The target is zeaxanthin glucosyltransferase from Pseudomonadota, and the sequence shown may be one domain of it.

Target: MRSETHAAAASLPFAIDPARPFVFASLGTLQGHRLDIFQAIATACRRLGAQLLVAHCGGLTPEQAGTIDADAVTDFANQAAVLDRADVCVTHGGMNTVLDALQRRVPLLVIPIAFDQPGIAARVVHHGVGRMRARRGLTAAKVEMDLRALIGSTGTRNAALALGRDIGADQHGAQRAADLIEAAIGG

Starting binder: SEEEEARSFARSVFEYVRSGTRESIRRAAQDIAAFARDEEDLRLLAKAFARFLEEEGLARRLRS

A model of the two together, with the target as the first chain:
């Protein structure tokens, strides 16, 4: 389909240059200290020569959004369209974003914000579909190192593809998980 | 700890499928099965998720 790229580009907040890496970053709806993290991601992307779209999900004021040196900063994005183009997805570990990224073969950098996100991060690392970066002590240099490793890794992209295909396709595994959940109820 | 990490994952799945419909719970089982690292982890995740269902009063929907 020769026109797919043109239609997808028109649905995005800026024109993506296919010759450069493209990073999508969304840290969910919880705010607080996320501005500093987005700014570090933006600095890392500039150092890499990578394009960056930030979707802050309404968690930043226009003034705060204006301090992020990215190709686009928006409150909401068409995530499917964005991830169809992205080379890496930076996320806090929200399950929806993780699933969407894996289904589109996009490796993950997980930066847990809340205490309940380390479990997703651990399994992203275990399955080789991404990296984890702790919020404490995070710097643009550390994020740059993580992004460079992810962008350069065919192995991580292949692992993301494999896991993304398995989600929903393994009926035996899903049934076993359901049986174990039911057996644990009341215990 | 390992138990805390499993609980963290289960919470993320639970928040995603909070509606409690059979479809949402089936999707939770798919996610748990796909992300479990091994058999012991699968059992740990299933137990953690079951606890969230009980805490929210949704456990009866799985026993039908």
């Amino acid at each position: 389909m020769r026109s797919e790229t043109h239609a997808a580009a028109a649905s995005l907040p800026f024109a993506i240059d296919p010759a450069r890496p493209f990073v999508f970053a969304s840290l969910g709806t919880l705010q607080g200290h996320r501005l500093d993290i987005f700014q570090a991601i933006a600095t890392a992307c500039r150092r890499l020569g990578a394009q960056l779209l930030v979707a802050h999900c309404g968690g930043l004021t226009p003034e705060q959004a204006g301090t992020i040196d990215a190709d686009a900063v928006t409150d909401f994005a068409n995530q499917a369209a964005v991830l169809d183009r992205a080379d890496v997805c930076v996320t806090h570990g929200g399950m929806n974003t993780v699933l969407d990224a894996l289904q589109r073969r996009v490796p993950l950098l997980v930066i847990p914000i809340a205490f309940d996100q380390p479990g997703i991060a651990a399994r992203v690392v275990h399955h080789g579909v991404g990296r984890m970066r702790a919020r404490r002590g995070l710097t643009a240099a550390k994020v740059e190192m993580d992004l460079r490793a992810l962008i350069g890794s065919t192995g991580t992209r292949n692992a993301a593809l494999a896991l993304g295909r398995d989600i929903g396709a393994d009926q035996h595994g899903a049934q076993r998980a359901a049986d174990l959940i039911e057996a644990a109820i009341g215990g | 700890s390992e138990e805390e990490e499993a609980r963290s994952f289960a919470r993320s799945v639970f928040e995603y499928v909070r509606s409690g419909t059979r479809e949402s719970i089936r999707r939770a089982a798919q996610d748990i099965a796909a992300f479990a690292r091994d058999e012991e982890d699968l059992r740990l995740l299933a137990k953690a998720f079951a606890r969230f269902l009980e805490e929210e009063g949704l456990a009866r929907r799985l026993r039908s």

Every structure and every binding outcome below is a computer prediction; none has been measured.

## Trial 1: A46→E

The swap is A46→E, in the binder's helix 3. It is predicted to be strongly damaging, so the working design remains the starting binder. A46 is a small residue resting against the target's L180 and I181, both greasy. With glutamate there, the model can no longer place the binder with any certainty, so there are no new contacts to read. A likely reason is that a charged side chain is poorly suited to a spot lined by leucine and isoleucine.

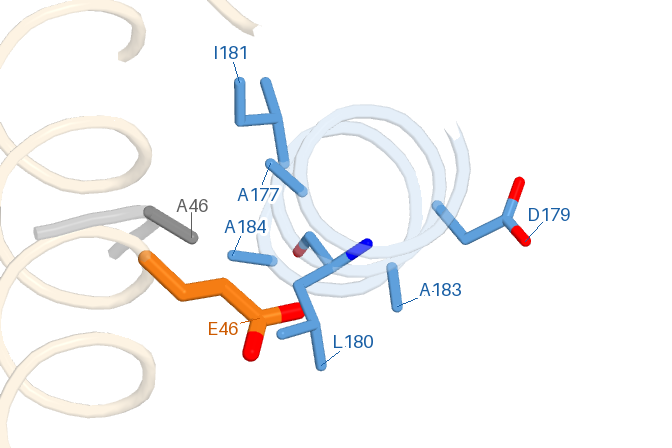
A46→E laid onto the earlier pose, near target residues L180 and I181, with the old side chain in gray, the new one in orange and the target's residues in blue. Each close-up shows one of several predicted models, with close polar atoms joined by dashes; the text counts only contacts that most of the models share.

## Trial 2: A36→M + D41→Q

Two swaps come together: A36→M in the loop between helices 2 and 3, and D41→Q in helix 3. By the model, the pair is far less likely to bind, and the working design stays as it is. A36 makes only marginal contact with the target's H127, whereas D41 forms a salt bridge with the target's R123. Glutamine is polar but uncharged, so it cannot keep that salt bridge, which may be part of the trouble. The variant has no reliable predicted placement, though, and the trial cannot separate the two swaps.

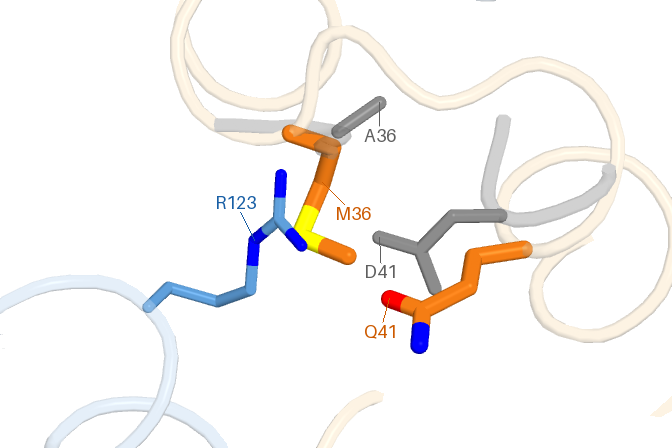
A36→M and D41→Q, with target residue R123.

## Trial 3: A6→W + S12→Y

Both swaps, A6→W and S12→Y, put large aromatic residues into helix 1. Predicted affinity is much lower, and the working design is kept. At the start, A6 hardly meets the target's R123 and S12 lies against its I120. Afterwards W6 does rest on R123, but Y12 leaves I120 for N96. Nearby, S8 gives up its hydrogen bonds to the backbone of the target's D116, Q117 and G119, keeping only one to D116 itself. The added bulk may push this stretch of helix out of its earlier fit, though which swap matters more is unknown.

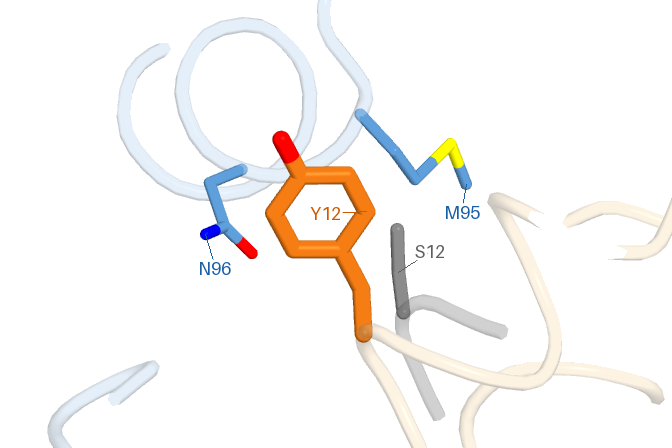
S12→Y, with the old binder laid onto the new pose, near target residues M95 and N96.

## Trial 4: Y16→H + F35→P

Here Y16→H in helix 1 is joined by F35→P in helix 2. The modelled interaction becomes far weaker, so neither swap is carried forward. Y16 sits against the target's M95, N96 and L99. F35 is buried more deeply, among V98, L99, L102, R123, L163 and I167, and its backbone also hydrogen-bonds to H127. No dependable pose is predicted for the variant. Proline is much smaller than phenylalanine and has no backbone N–H to offer inside a helix, so it probably suits this greasy pocket badly, but the histidine may contribute as well.

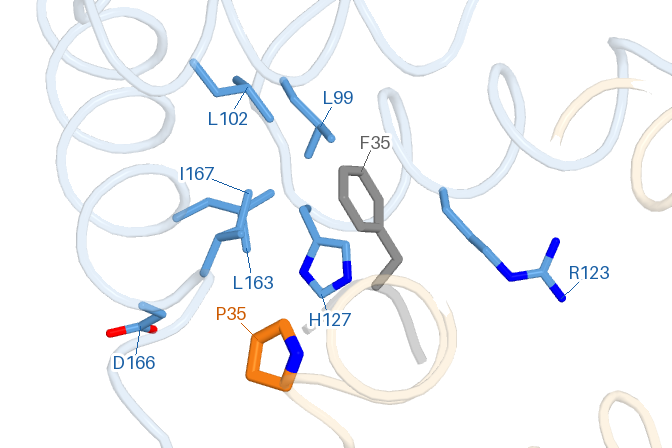
F35→P laid onto the earlier pose, near target residues L99, L102, R123, L163 and I167.

## Trial 5: R37→E + E54→I

The swaps are R37→E, in the loop before helix 3, and E54→I, within helix 3. Together they score as greatly inferior, and the working design does not change. On paper the first looks sensible: R37 lies against the target's R123 and H126, with two like charges close together, and glutamate would reverse that. E54, meanwhile, touches I185 and hydrogen-bonds to the backbone of G186, a bond that isoleucine's side chain cannot make. That loss may count, but the model settles on no clear pose, so the contacts cannot say which swap does the harm.

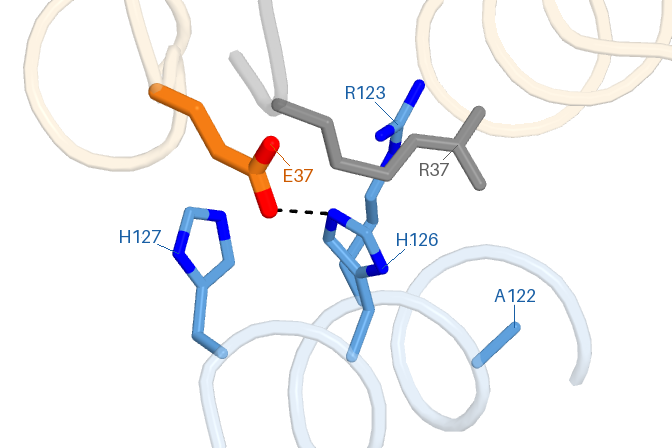
R37→E, with target residues A122, R123, H126 and H127.

## Trial 6: L45→Y

A single swap, L45→Y, changes the middle of helix 3. It is predicted to be severely damaging, and the leucine stays. L45 rests against the target's R123, its only listed contact. Tyrosine is larger and carries a hydroxyl group, and with it the binder's placement becomes uncertain. Since this swap is made alone, the predicted loss belongs to it; the extra size is a plausible cause, but there are no new contacts to confirm it.

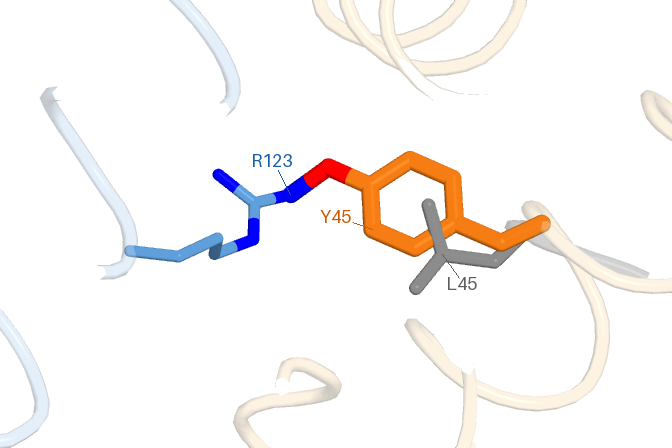
L45→Y, with target residue R123.

## Trial 7: R18→P

The swap is R18→P, in the loop joining helices 1 and 2. By the model the variant is more likely to bind, and it becomes the working design. The contacts do not explain why. Neither the arginine nor the proline holds any steady contact with the target, and the one recorded change is a loss: S8 no longer hydrogen-bonds to the backbone of Q117. Proline does restrict a chain's flexibility, so a steadier loop is one possible reading, but nothing at the interface shows it.

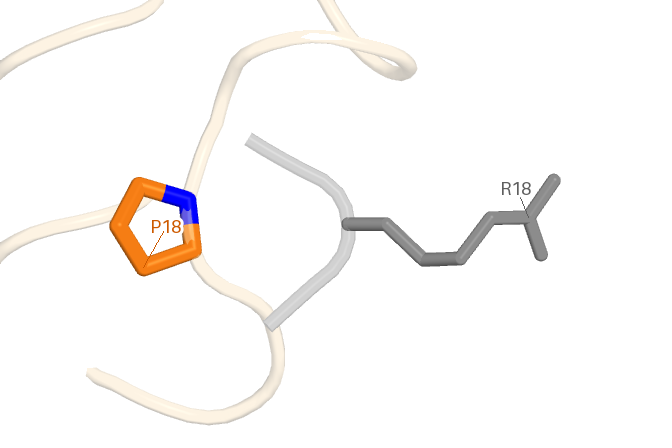
R18→P, with the old binder laid onto the new pose; no target residue is close enough to be drawn.

## Trial 8: E5→P + L53→A

The next variant combines E5→P, near the start of helix 1, with L53→A, late in helix 3. Predicted affinity is lower, and the working design holds. E5 forms a salt bridge with the target's R123, while P5 only grazes G119 and R123. L53 lies against I185, and the shorter alanine loses that contact. Some contacts appear elsewhere, such as I25 with E182, but Y16 loses M95, L42 loses L180 and A46 loses I181. Losing a negative charge beside an arginine and a greasy side chain beside an isoleucine fits the result, with the shares of blame unsettled.

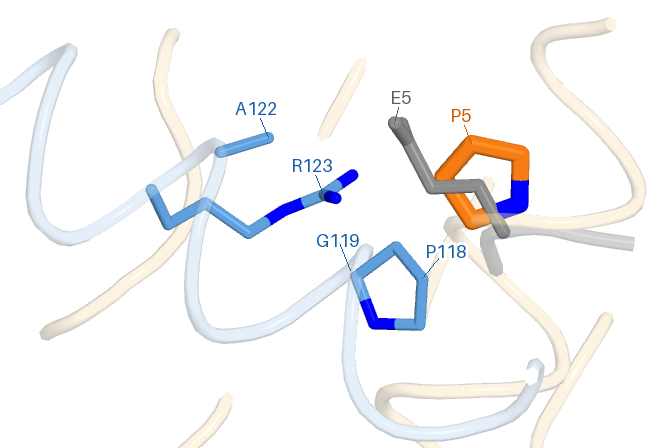
E5→P, with target residues P118, G119, A122 and R123.

## Trial 9: S12→M

S12→M places a long, greasy side chain in helix 1. The score barely moves, so the swap is tolerated but not adopted. Serine touches the target's I120; methionine instead reaches G93, G94 and Q117. S8 regains its hydrogen bond to the backbone of Q117, and V13 and D31 both come to rest on M95. These extra contacts bring no predicted gain, a useful reminder that a longer contact list need not mean stronger binding.

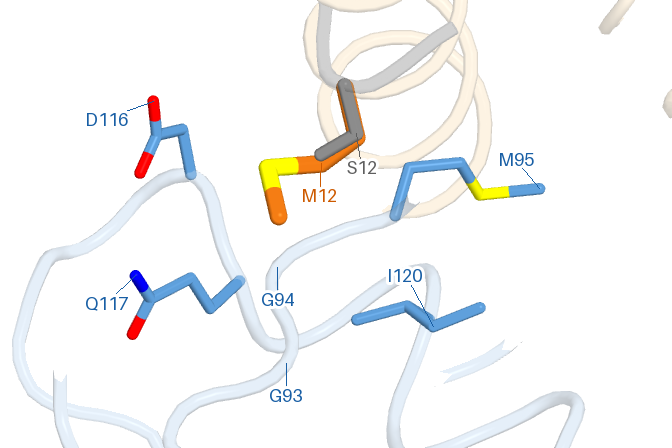
S12→M, with target residues G93, G94, M95, Q117 and I120.

## Trial 10: S12→G + D31→L

This trial pairs S12→G in helix 1 with D31→L in helix 2. The variant is superior by the score, and both swaps enter the working design. G12, with no side chain, only brushes M95 and I120. D31 has loose contact with M95, L99 and I167, while L31 settles firmly against L99 and I167. A few contacts vanish elsewhere: F35 with V98, R43 with L180 and A50 with I185. Replacing a charged residue with a greasy one beside leucine and isoleucine is a plausible source of the gain, but the glycine arrives at the same time and its share is unknown.

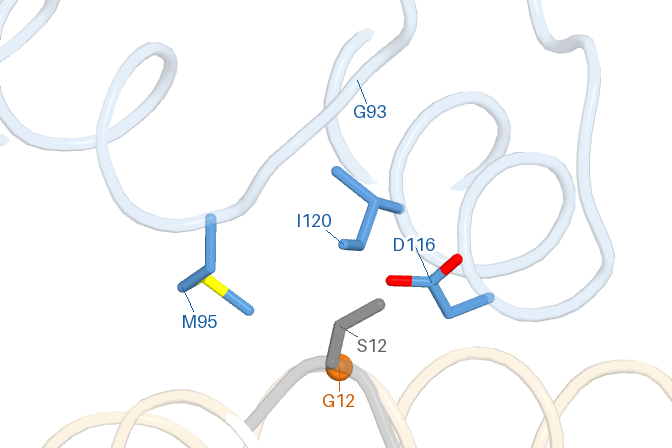
S12→G, with target residues G93, M95, D116 and I120.

## Trial 11: F9→V

F9→V trims an aromatic side chain in helix 1. The variant is less likely to bind, by the model, and F9 remains in the working design. Phenylalanine covers the target's M95, G119, I120 and R123; valine keeps the last three but gives up M95. Other contacts go too, including S8's hydrogen bond to the backbone of G119 and the salt bridge between R22 and the target's E182. Valine is still greasy, so the likelier problem is its smaller size, which leaves M95 less well covered.

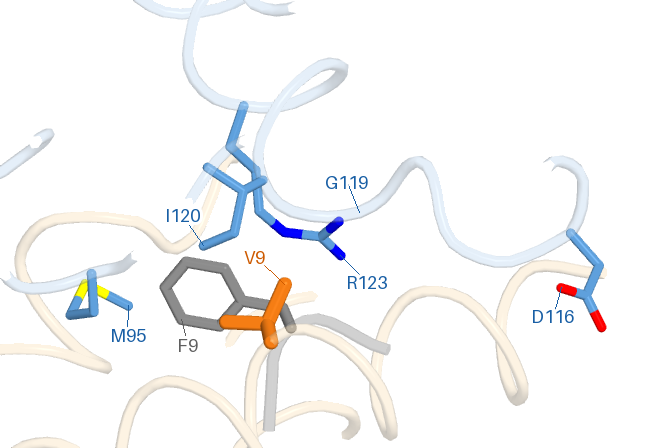
F9→V, with target residues M95, D116, G119, I120 and R123.

## Trial 12: V13→L + A33→G

The pair is V13→L in helix 1 and A33→G in helix 2. Predicted affinity is essentially unchanged, and the working design stays put. V13 has only slight contact with M95, which L13 meets more fully. A33 sits against G173, and G33 just skims Q171, G173 and A174. Elsewhere R27 gains a hydrogen bond to the backbone of I167, while L42 loses L180 and I25 loses A178. Gains and losses may roughly cancel, though the trial cannot show what either swap does alone.

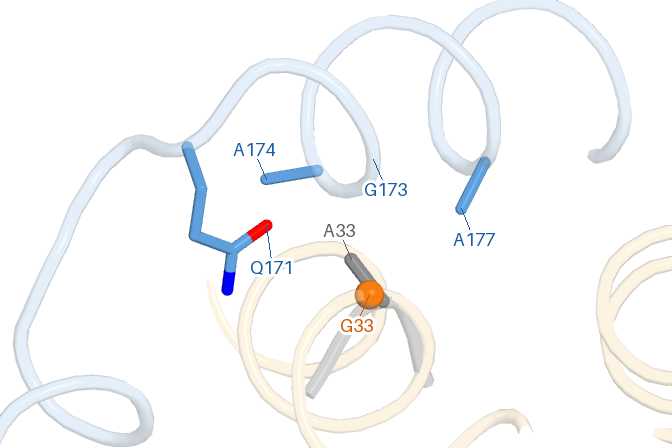
A33→G, with target residues Q171, G173, A174 and A177.

## Trial 13: R43→E

R43→E reverses a charge in helix 3. It is predicted to be neutral, so the arginine stays. R43 lies near the target's R176, like charge facing like. E43 forms a salt bridge with R176 and also touches L180, which looks like a clear improvement. Yet L42 loses L180, A46 loses I181 and A50 loses A184. Those lost greasy contacts may offset the better charge match.

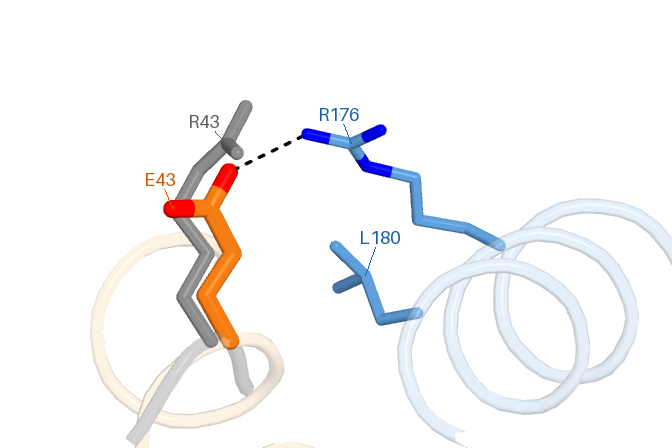
R43→E, with target residues R176 and L180.

## Trial 14: A36→S + A46→L

A36→S, in the loop after helix 2, is tested with A46→L in helix 3. The modelled interaction gets much weaker, and both alanines are kept. S36 gains a backbone hydrogen bond to H127, and L46 still meets L180 and I181, as the alanine does. Meanwhile S8 loses its bond to the backbone of G119, F9 loses G119 and Y16 trades M95 for a hydrogen bond to D100. Leucine matches the greasy surroundings, so its size may be what disturbs the fit, but the serine cannot be ruled out.

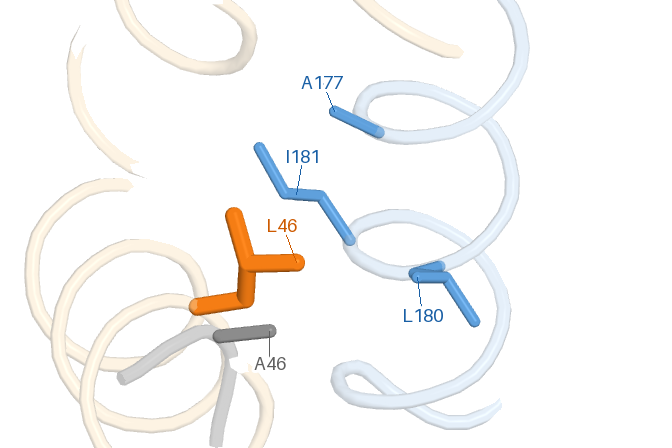
A46→L, with target residues A177, L180 and I181.

## Trial 15: E15→N

E15→N removes a negative charge from helix 1. The swap is tolerated, with no real change in predicted affinity, and the working design is untouched. Neither side chain has a steady contact with the target, and no other contact is recorded as changing. A flat result is what one would expect from a residue that takes no clear part in the interface.

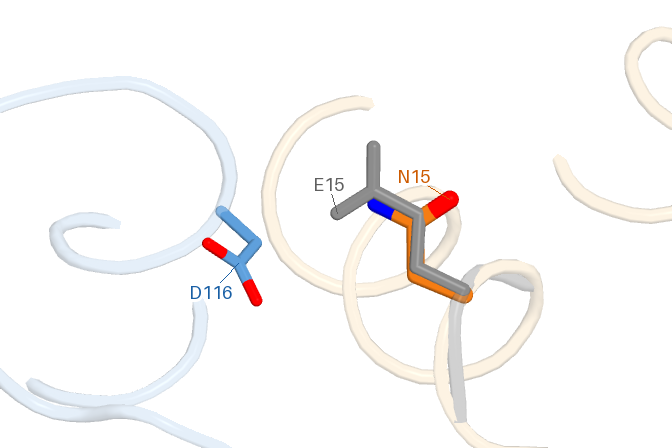
E15→N, with target residue D116.

## Trial 16: Q30→E + R43→E

Two glutamates arrive together, Q30→E in helix 2 and R43→E in helix 3. By the score the variant is level with the working design, which is retained. Residue 30 rests on G168 before and after. E43 touches L180 but this time shows no salt bridge with R176. L42 picks up G173 and loses L180, while A46 and A50 lose I181 and A184. As when R43→E is made alone, new contacts come with lost ones, which may be why the prediction hardly shifts.

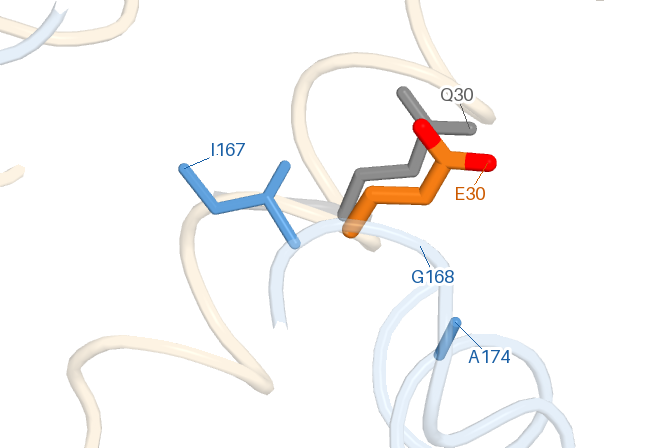
Q30→E, with target residues I167, G168 and A174.

## Trial 17: E15→N + A33→G

E15→N in helix 1 is combined with A33→G in helix 2. The outcome is again about even, and neither swap is adopted. N15 still has no steady contact. G33 loosens its hold on G173, merely skimming it along with Q171, A174 and A177. R26 gains a salt bridge with D170, and R27 a hydrogen bond to the backbone of I167, but I25, A46 and A50 each lose a contact. Alanine is already so small that removing its side chain may cost little.

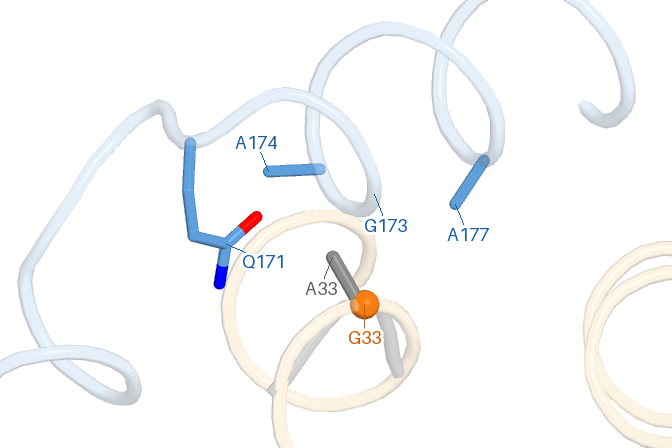
A33→G, with target residues Q171, G173, A174 and A177.

## The best design

The best design overall is the one reached in trial 10, carrying R18→P, S12→G and D31→L. It is predicted to bind better than the starting binder.

Final binder: SEEEEARSFARGVFEYVPSGTRESIRRAAQLIAAFARDEEDLRLLAKAFARFLEEEGLARRLRS

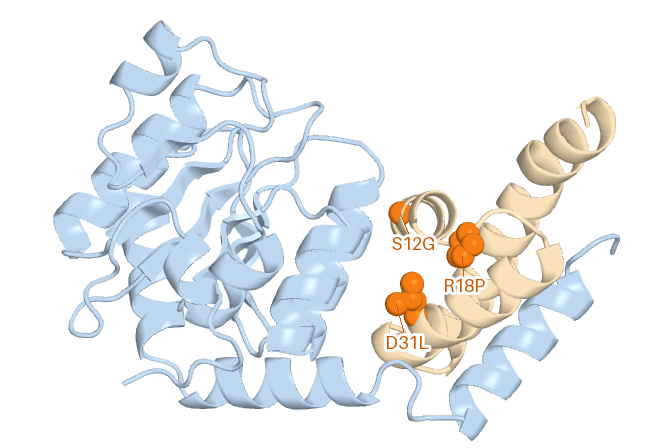
The whole final complex, with the target in pale blue, the binder in pale orange and the side chains that differ from the start as orange spheres.

## What this target wants from a binder

The predictions favor a greasy core. F35 fills the pocket around L99, L102, L163 and I167, L31 sits beside it, and F9 covers M95 and I120. F9 should stay large, since valine there is predicted to be worse. Y16 and F35 are best kept, although their only test changes both at once.

Along helix 3, size matters as much as greasiness. Position 46, against L180 and I181, favors a small, uncharged residue: glutamate fails badly alone, and leucine fails beside A36→S. L45 should not become tyrosine. L53 probably helps by covering I185, but its loss is tested only together with that of E5.

The target's R123 and R176 call for negative charge, which E5, D41 and E39 supply in the final model. The losses on changing E5 or D41 fit this, though each came with a second swap. Charge matching is no guarantee, however: R43→E brings no predicted gain, and R37→E appears in a variant that fares far worse. S8 and E54 add hydrogen bonds to the target's backbone and are sensible to keep.

At position 12, glycine and methionine are both accepted, while tyrosine appears only in a failed pair. Positions 15 and 33 look forgiving. The gain from R18→P is a caution that a swap away from the interface can matter for reasons the contacts do not reveal.